The starting design is a 67-residue minibinder set against a neutrophil gelatinase-associated lipocalin-like protein from Laurasiatheria.

Target sequence: MEFQGKWYILGLAGKEIHKEKHSQLKMYTMTYELNEDNSYNVTFVLPWIQRCDHWITTFIPSFQPGQFNLGNIERYPGIQSYTVQVVATDYNQVAMIFFKKAYKNQEFFMVTLYGRTKELTQELKENFISFAKSLGLTDDHIIFPIPNDECIYK

Starting design: DVIIDQNDPNFKEKVKERIKEMAKELGLDLSDLGLSDSDLDGIDFDGMTIPELALFLFWLYYIISNQ

Predicted complex (target, then binder):
């Protein structure tokens, strides 16, 4: 219930990120809508050449509190697991989310910082950086999407 | 607006077609960017986490827009 609704992506971190390459990433949103079967329909909306691309998927709650799995994972050859873990949240303003997959015997992760508004305070920024560094990431693996007014009201 | 559903059995094909459409809208050929049809066929969009997919799509947008 409380996790439902729109979240702005205030920060991203992961070894696939290179600040020089990805520094122009526009802030996008994730919207969580609870279904009757307790799965979530998750829509992320990307600003894309003067229009908005809506990307839809399904997350299914696992036994672990605050953890979700990708729905219909059996259709994706090579995916051995795909989990989404809420690491920390106050539910009303911010959340820190850990995305992990095991794909073709390799593990990958990314961390995102969710906000209910576009505001990134210095405290939130420093907390996110500290968490990312605790996972072995460096400053070069951490970016903060550029706030914008595209697609936010759609 | 475009709607692309990861639950669609044709998701990978729809992603590839969307990427080609974006390039064409800017008058570009993806092969000139080093992304032929076979290169796109080699990318496993089905296996990407949402942040990975967002990263990849925004990177493509940046490259396409700076031609």
């Amino acid at each position: 219930m409380e996790f439902q609704g729109k979240w702005y992506i205030l920060g991203l971190a992961g070894k696939e990120i290179h600040k020089e390459k990805h520094s122009q990433l526009k802030m996008y949103t994730m919207t969580y809508e609870l279904n009757e079967d307790n799965s979530y329909n998750v829509t992320f909306v990307l600003p894309w050449i003067q229009r908005c691309d809506h990307w839809i998927t399904t997350f299914i709650p696992s036994f672990q509190p605050g953890q979700f799995n990708l729905g219909n994972i059996e259709r994706y050859p090579g995916i051995q697991s795909y989990t989404v873990q809420v690491v920390a949240t106050d539910y009303n303003q911010v959340a820190m989310i850990f995305f992990k997959k095991a794909y073709k015997n390799q593990e990958f992760f990314m961390v995102t910082l969710y906000g209910r508004t576009k505001e990134l305070t210095q405290e939130l920024k420093e907390n996110f950086i500290s968490f990312a560094k605790s996972l072995g990431l460096t400053d070069d693996h951490i970016i903060f999407p550029i706030p914008n007014d595209e697609c936010i009201y759609k | 607006d475009v709607i692309i559903d990861q639950n669609d059995p044709n998701f990978k094909e729809k992603v590839k077609e969307r990427i080609k459409e974006m390039a064409k809208e800017l008058g570009l050929d993806l092969s000139d960017l080093g992304l032929s049809d076979s290169d796109l066929d080699g990318i496993d969009f089905d296996g990407m986490t949402i942040p990975e997919l967002a990263l990849f799509l925004f990177w493509l947008y940046y490259i396409i827009s700076n031609q």

The binder's N-terminal strand pairs, backbone to backbone, with the target strand running from Cys52 to Ile56. Its first helix lies against target Trp48, Ile49 and Trp55 and forms salt bridges to target Arg51 and Asp53. Its third helix begins among target Phe44, Tyr82, Phe99 and Met110, then runs toward target Lys21, His22 and Leu25.

All structures and outcomes here are computed rather than measured, with effects on binding inferred from models of the complex. Each candidate is made from the best design so far, called the parent, and compared with it. Changes always refer to binder residues.

## Candidate 1

What do Ile3→Val/Phe58→Gln/Trp59→Tyr do to the starting design?

They are predicted to stabilize the complex and are carried forward. Gln58 gives up the ring's contacts with target Tyr28 and Pro47 but hydrogen-bonds to the backbone of target Lys26, suggesting that this loop welcomes a polar partner. Tyr59 keeps target Lys21 and adds His22, while Val3 still rests on target Ile56. No change can be credited alone.

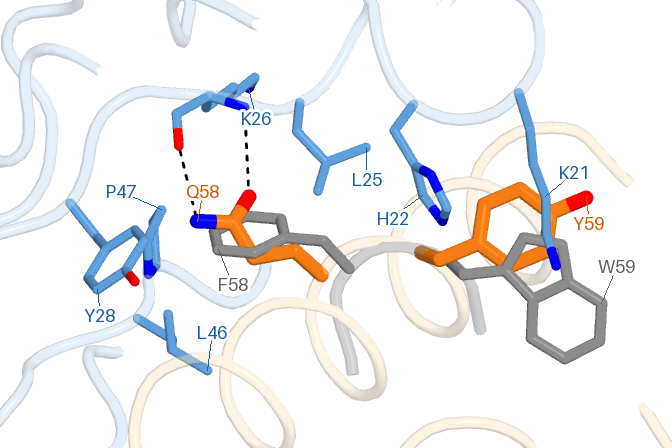
Phe58→Gln/Trp59→Tyr near target Lys21, His22 and Lys26, with old side chains gray, new ones orange and target residues blue. Only one of the repeated predictions is pictured each time, with dashes for its possible hydrogen bonds; the text counts only contacts that most of the models share.

## Candidate 2

How does the parent respond to Val2→Ala/Ile4→His/Leu55→Gln?

The result is a predicted loss, so the parent stays. Strand pairing survives, His4 adds a hydrogen bond to target Asp53, and Gln55 bonds to target His22 and the Glu16 backbone. Both replace nonpolar side chains, which lay against target Trp55 and Ile17 respectively. The new bonds may not repay the cost of stripping water from polar groups.

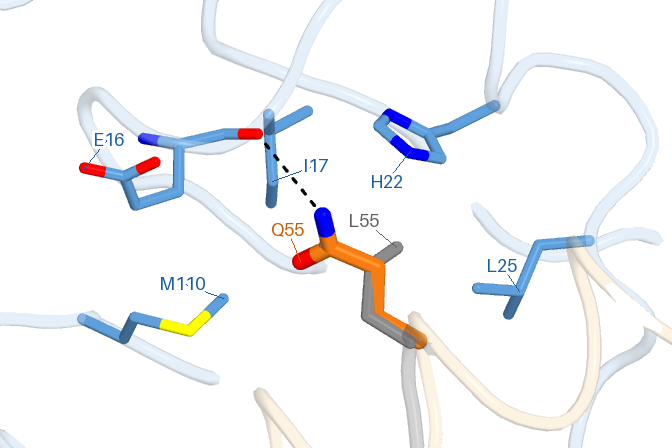
Leu55→Gln beside target Glu16, Ile17, His22 and Leu25.

## Candidate 3

What follows from Val15→Thr/Asp46→Leu?

A predicted gain makes this the new parent. Thr15 touches target Trp55 as valine did, and Leu46 takes over aspartate's contact with target Tyr76. Leucine plausibly suits an aromatic ring better than a carboxylate does, but the unchanged partners offer little explanation.

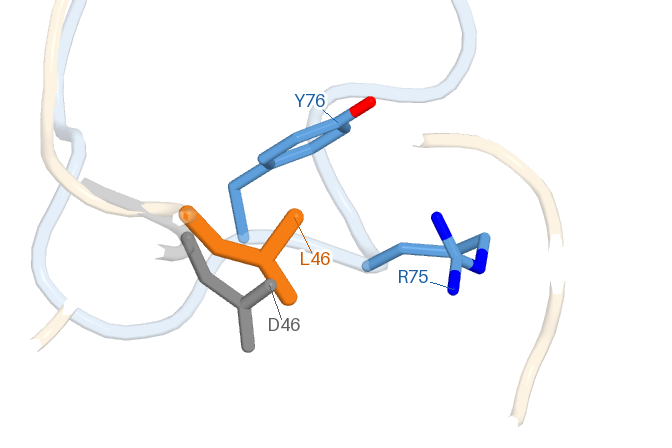
Asp46→Leu next to target Arg75 and Tyr76.

## Candidate 4

Does Met22→Tyr/Gln58→Phe help or hurt?

The pair is predicted to destabilize the complex and is dropped. Tyr22 stays on target Trp48 and adds a hydrogen bond to target Asp53. Phe58 lies against target His22, Gln24 and Leu25, but loses target Leu46 and the bond to the Lys26 backbone. This agrees with candidate 1 in favoring glutamine, though neither isolates it.

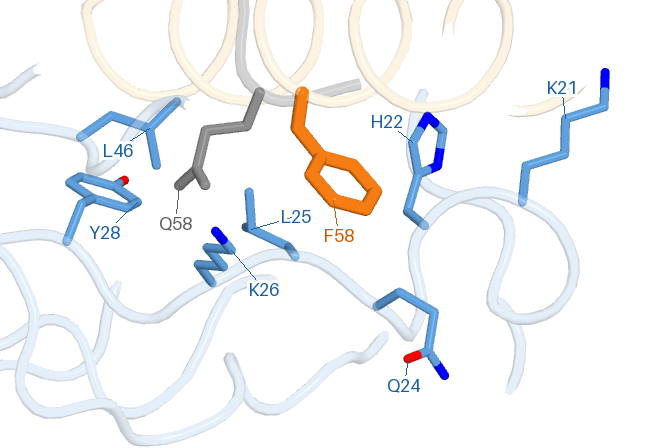
Gln58→Phe among target His22, Gln24, Leu25 and Lys26.

## Candidate 5

What happens with Ala54→Glu/Leu57→His in the third helix?

A large predicted loss rules them out. Alanine fitted against target Tyr28 and Phe44; Glu54 hydrogen-bonds to that tyrosine but brings a charge into nonpolar surroundings. His57 leaves target Trp55 for Trp48 and a bond to Asp53. Polar groups probably suit this aromatic patch poorly, even when they find partners.

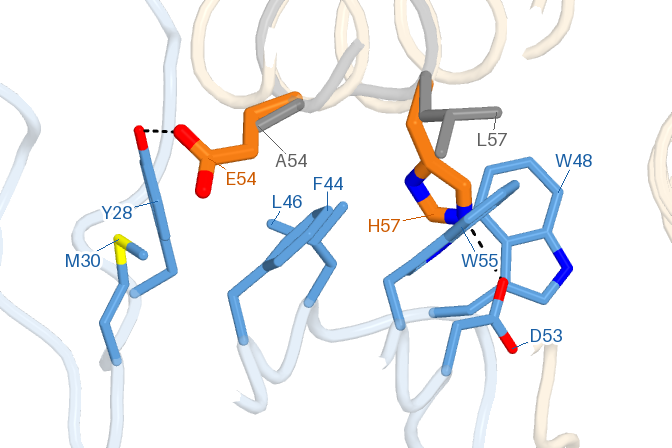
Ala54→Glu/Leu57→His with target Tyr28, Phe44, Asp53 and Trp55.

## Candidate 6

How does Ala54→Tyr/Tyr61→Met fare?

It is predicted to destabilize the complex, and the parent stands. Tyr54 reaches the backbone of target Lys26 and Pro47 but loses alanine's contact with target Phe44. Met61 keeps target Trp48 and loses Ile49. Both larger residues tried at position 54 accompany losses, so space there may be limited.

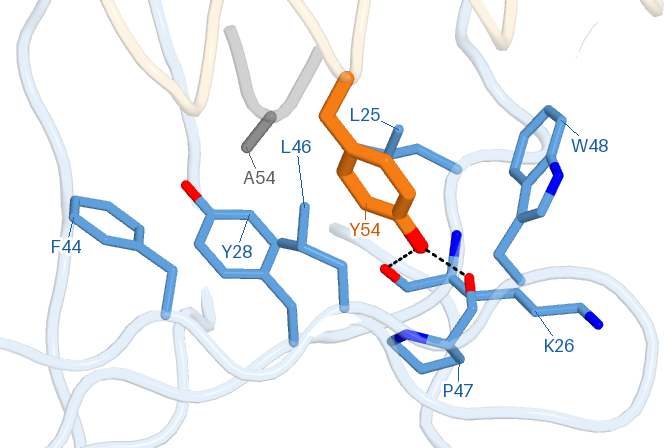
Ala54→Tyr near target Lys26, Tyr28, Phe44 and Pro47.

## Candidate 7

What is the effect of Leu46→Phe/Leu53→Arg?

This is a predicted loss, and neither change is kept. In the binder's loop, Phe46 retains target Tyr76 and adds Ile79. Arg53 touches target Phe44 as leucine did, but finds no salt bridge on the target. That unpaired charge is a plausible cause.

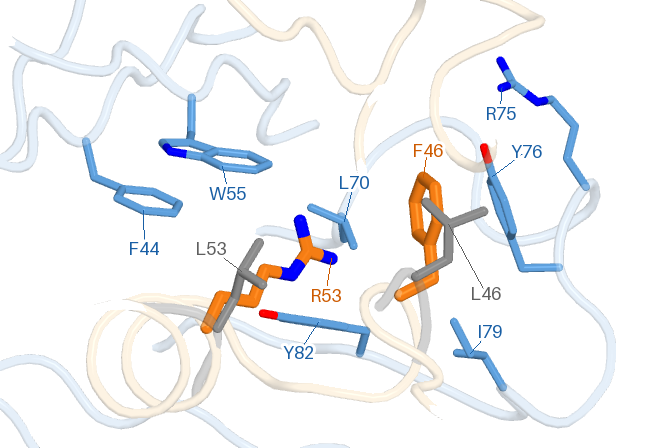
Leu46→Phe/Leu53→Arg beside target Phe44, Tyr76 and Ile79.

## Candidate 8

Which way does Asn7→Glu/Ile64→Trp move the prediction?

It is predicted to destabilize the complex greatly and is discarded. Just past the binder's strand, Asn7 hydrogen-bonded to target Thr58 and Asn72; Glu7 retains only the latter, perhaps because a carboxylate cannot donate a hydrogen bond as an amide can. Near the C-terminus, Ile64 rested on target Trp48, whereas Trp64 finds no lasting partner.

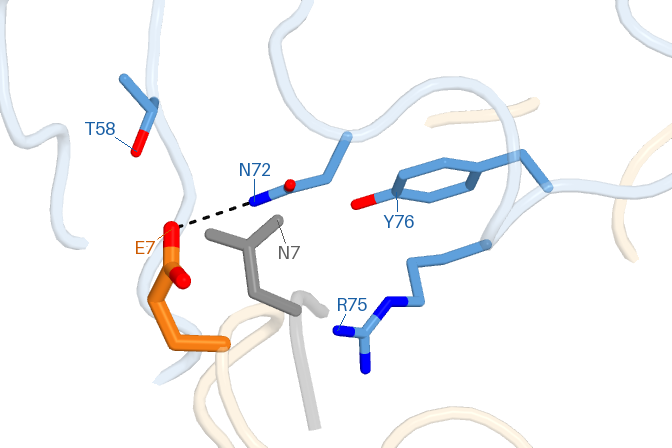
Asn7→Glu with target Thr58 and Asn72.

## Candidate 9

What comes of Ile4→Met/Ile50→Asp?

The pair brings a predicted gain and joins the parent. Met4 preserves the strand pairing and the contact with target Trp55. At the start of the third helix, Asp50 gives up target Met30 and Phe59 but stays against Phe44 and hydrogen-bonds to Thr57. A hydroxyl partner may make a carboxylate acceptable here, and aspartate generally suits a helix's first turn, though methionine could also be responsible.

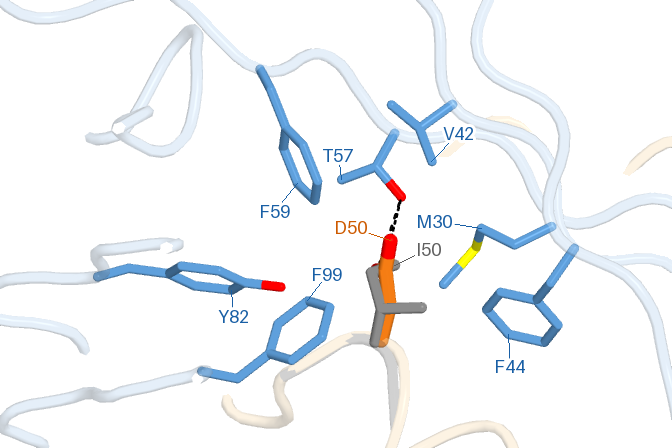
Ile50→Asp among target Met30, Phe44, Thr57, Phe59 and Tyr82.

## Candidate 10

How does Val3→Ser/Asp44→Ile compare with the parent?

The predicted loss is large, so the parent remains. Ser3 only grazes target Ile56, on which valine rested. In the loop, Ile44 forfeits aspartate's hydrogen bond to target Tyr103 and merely brushes Tyr76. Each change removes a chemically matched contact, and either could explain the result.

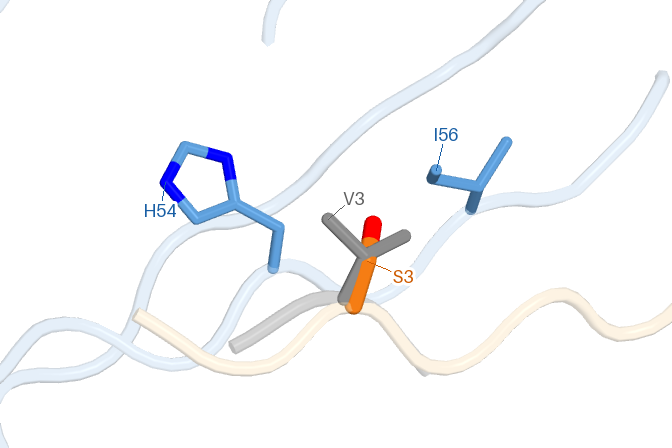
Val3→Ser next to target His54 and Ile56.

## Candidate 11

What do the arginines of Gln6→Arg/Tyr59→Arg bring?

They are predicted to stabilize the complex, and both are kept. Arg6 maintains backbone pairing with target Ile56 and hydrogen-bonds to target Thr57 in place of Tyr76 and Arg75. Arg59 loses target His22 but bonds to the backbone of target Lys21. Neither forms a salt bridge with the target, so reach and hydrogen bonding may matter more than charge.

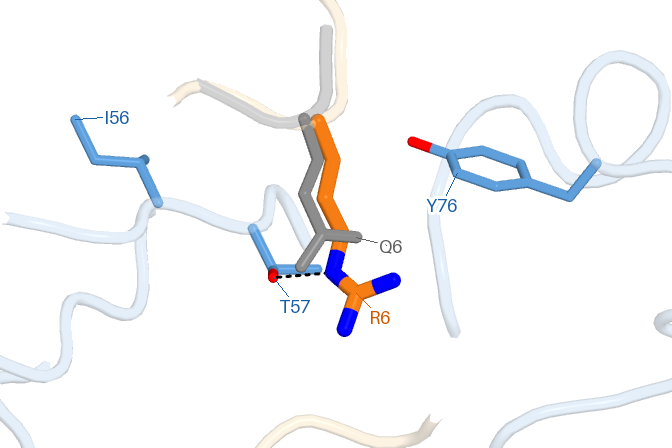
Gln6→Arg alongside target Ile56, Thr57 and Tyr76.

## Candidate 12

Where does Arg18→Gln/Glu25→Pro/Leu55→Glu lead?

It leads to a large predicted loss and is set aside. Gln18 loses the salt bridge to target Asp53. Pro25 touches target Ile49 but loses the bridge to Arg51 and the bond to Trp48, and may distort the first helix. Glu55 bonds to target His22 while placing a charge beside nonpolar Leu12 and Ile17. Any of these could contribute.

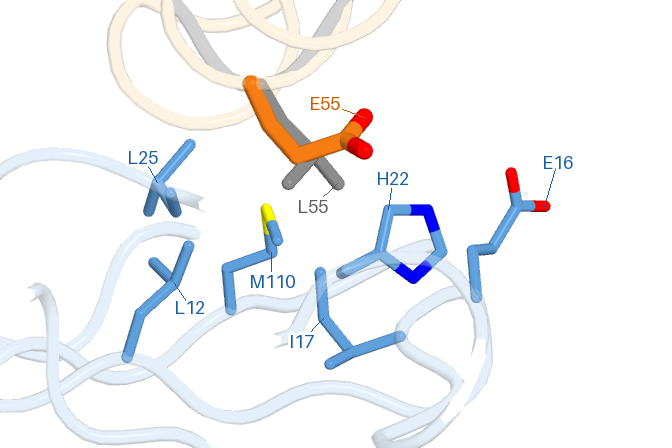
Leu55→Glu near target Leu12, Ile17 and His22.

## Candidate 13

What is expected of Met4→Ile/Asp50→Pro/Arg59→His?

The set is predicted to destabilize the complex sharply, leaving the parent in place. Pro50 nestles against target Phe44, Phe59 and Phe99 but lacks aspartate's hydrogen bonds to target Thr57 and Tyr82. His59 trades the bond to the target Lys21 backbone for contact with His22. Ile4 has methionine's partners, so the missing bonds are the more visible explanation.

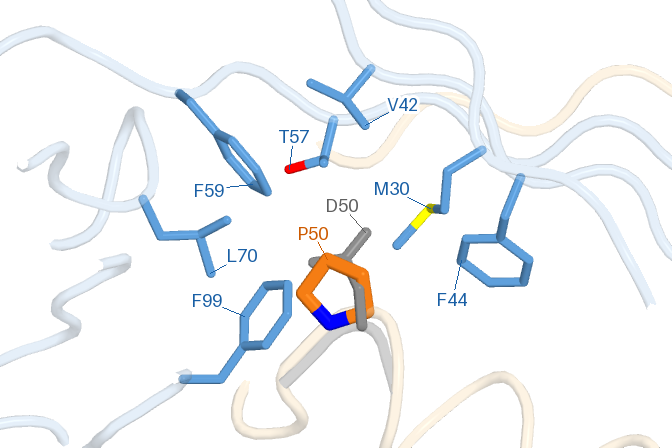
Asp50→Pro with target Phe44, Thr57, Phe59 and Phe99.

## Candidate 14

And what of Asp1→Glu/Met4→Ile/Asp50→Ile?

These give a large predicted loss and are not retained. Glu1 loses hydrogen bonds to target Cys52 and His54, while Ile4 keeps the same partners. Ile50 recovers target Met30 and Phe59 but loses the side-chain bonds to Thr57 and Tyr82. Those bonds may outweigh extra packing, although Asp50 is never changed without position 4 changing too.

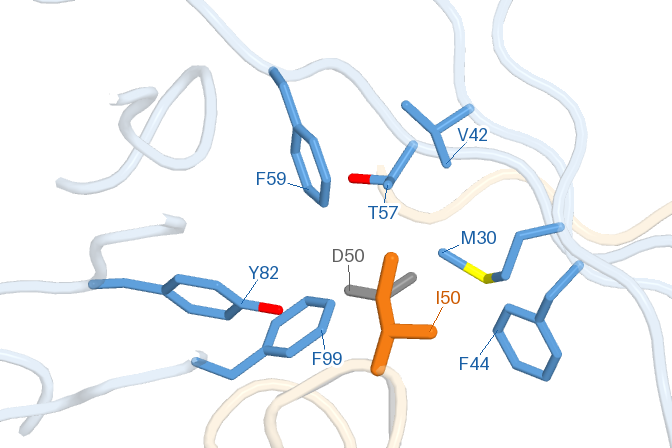
Asp50→Ile amid target Met30, Thr57, Phe59 and Tyr82.

## Candidate 15

How does the complex respond to Leu26→Tyr/Leu57→Pro?

Strong destabilization is predicted, and the parent is kept. Tyr26 preserves leucine's contacts with target Trp48 and Ile49. Pro57 abandons target Phe44, Leu46 and Trp55, touching only Trp48. Proline is the likelier cause, since it removes packing and interrupts a helix's backbone hydrogen bonding.

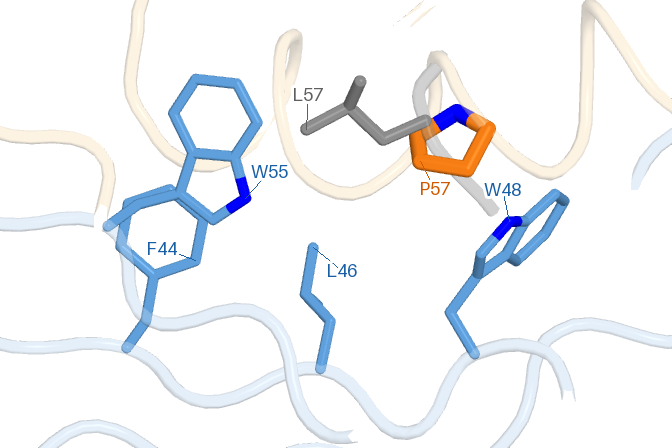
Leu57→Pro beside target Phe44, Leu46, Trp48 and Trp55.

## Candidate 16

What results from Arg18→Lys/Met22→Gly/Leu55→Phe?

Predicted stability is essentially unchanged, so the parent stays. Lys18 preserves the salt bridge to target Asp53. Gly22 loses most of methionine's contact with target Trp48, while Phe55 extends beyond target His22 to Glu16, Ile17 and Leu25. Packing gained in one place may offset packing lost in another.

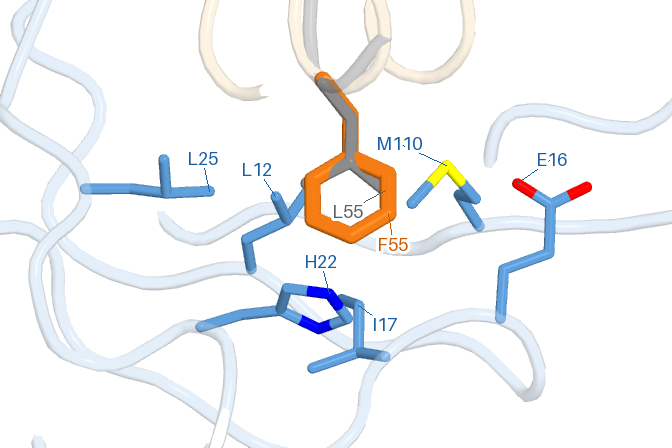
Leu55→Phe among target Glu16, Ile17, His22 and Leu25.

## Candidate 17

What does Met4→Tyr/Arg6→Ile do?

It produces a large predicted loss and is dropped. Tyr4 keeps the strand pairing and target Trp55, and also touches target Asp53. Ile6 still lies against target Thr57 and Tyr76, and its backbone bonds to target Arg75, but arginine's bond to Thr57 is gone. That loss, or tyrosine's bulk, may be responsible.

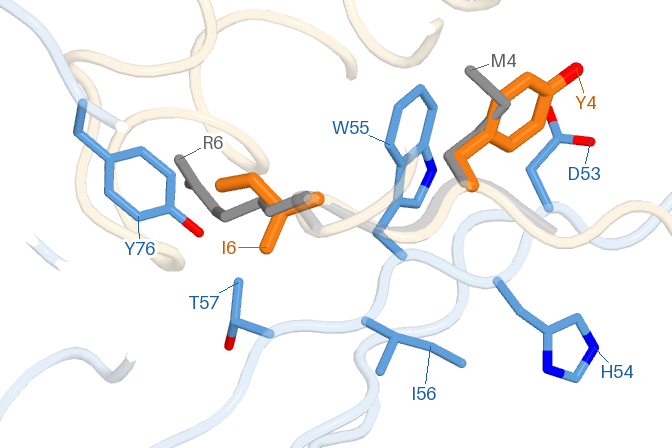
Met4→Tyr/Arg6→Ile along target Asp53, Trp55, Thr57 and Tyr76.

## The resulting design

Candidate 11 is the best overall, with a large predicted gain over the start and a confidently modelled interface. It carries Ile3→Val/Ile4→Met/Gln6→Arg/Val15→Thr/Asp46→Leu/Ile50→Asp/Phe58→Gln/Trp59→Arg.

Final sequence: DVVMDRNDPNFKEKTKERIKEMAKELGLDLSDLGLSDSDLDGIDFLGMTDPELALFLQRLYYIISNQ

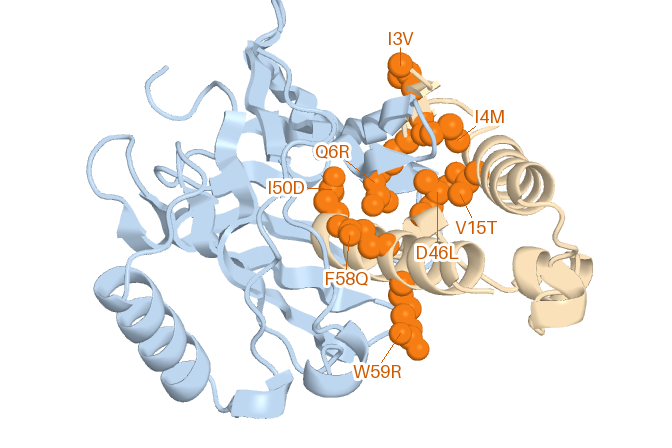
The whole final complex, with the target pale blue, the binder pale orange and side chains that differ from the start as orange spheres.

## What this target wants

Because changes came in groups, preferences at single positions are inferences. The predictions favor a binder strand paired with target His54 and Ile56, with nonpolar Val3 and Met4 covering target Ile56 and Trp55. Just beyond it, they favor hydrogen-bond donors such as binder Arg6 and Asn7, facing target Thr57 and Thr58.

In the first helix, the favored pattern is a positive residue at binder position 18 for target Asp53 and glutamate at 25 for target Arg51. In the loop before the third helix, it is binder Asp44 for target Tyr103 and binder Leu46 for target Tyr76.

Along the third helix, the predictions favor binder Asp50 bonded to target Thr57 and Tyr82, followed by a nonpolar face with a small Ala54, leucines at 53 and 57, and a hydrophobic residue at 55. Binder Gln58 and Arg59 then reach the target backbone at Lys26 and Lys21, and binder Ile64 meets target Trp48. Binder Pro51 against target Phe99 and binder Glu52 against target Lys101 also carry the interface, though neither is varied.

The predictions disfavor proline at the helical positions tried, polar or charged groups on that nonpolar face, bulk at position 54, and removal of the first helix's salt bridges at 18 and 25. They tend to favor a new hydrogen bond where it reaches target backbone or a hydroxyl while leaving the nonpolar face intact.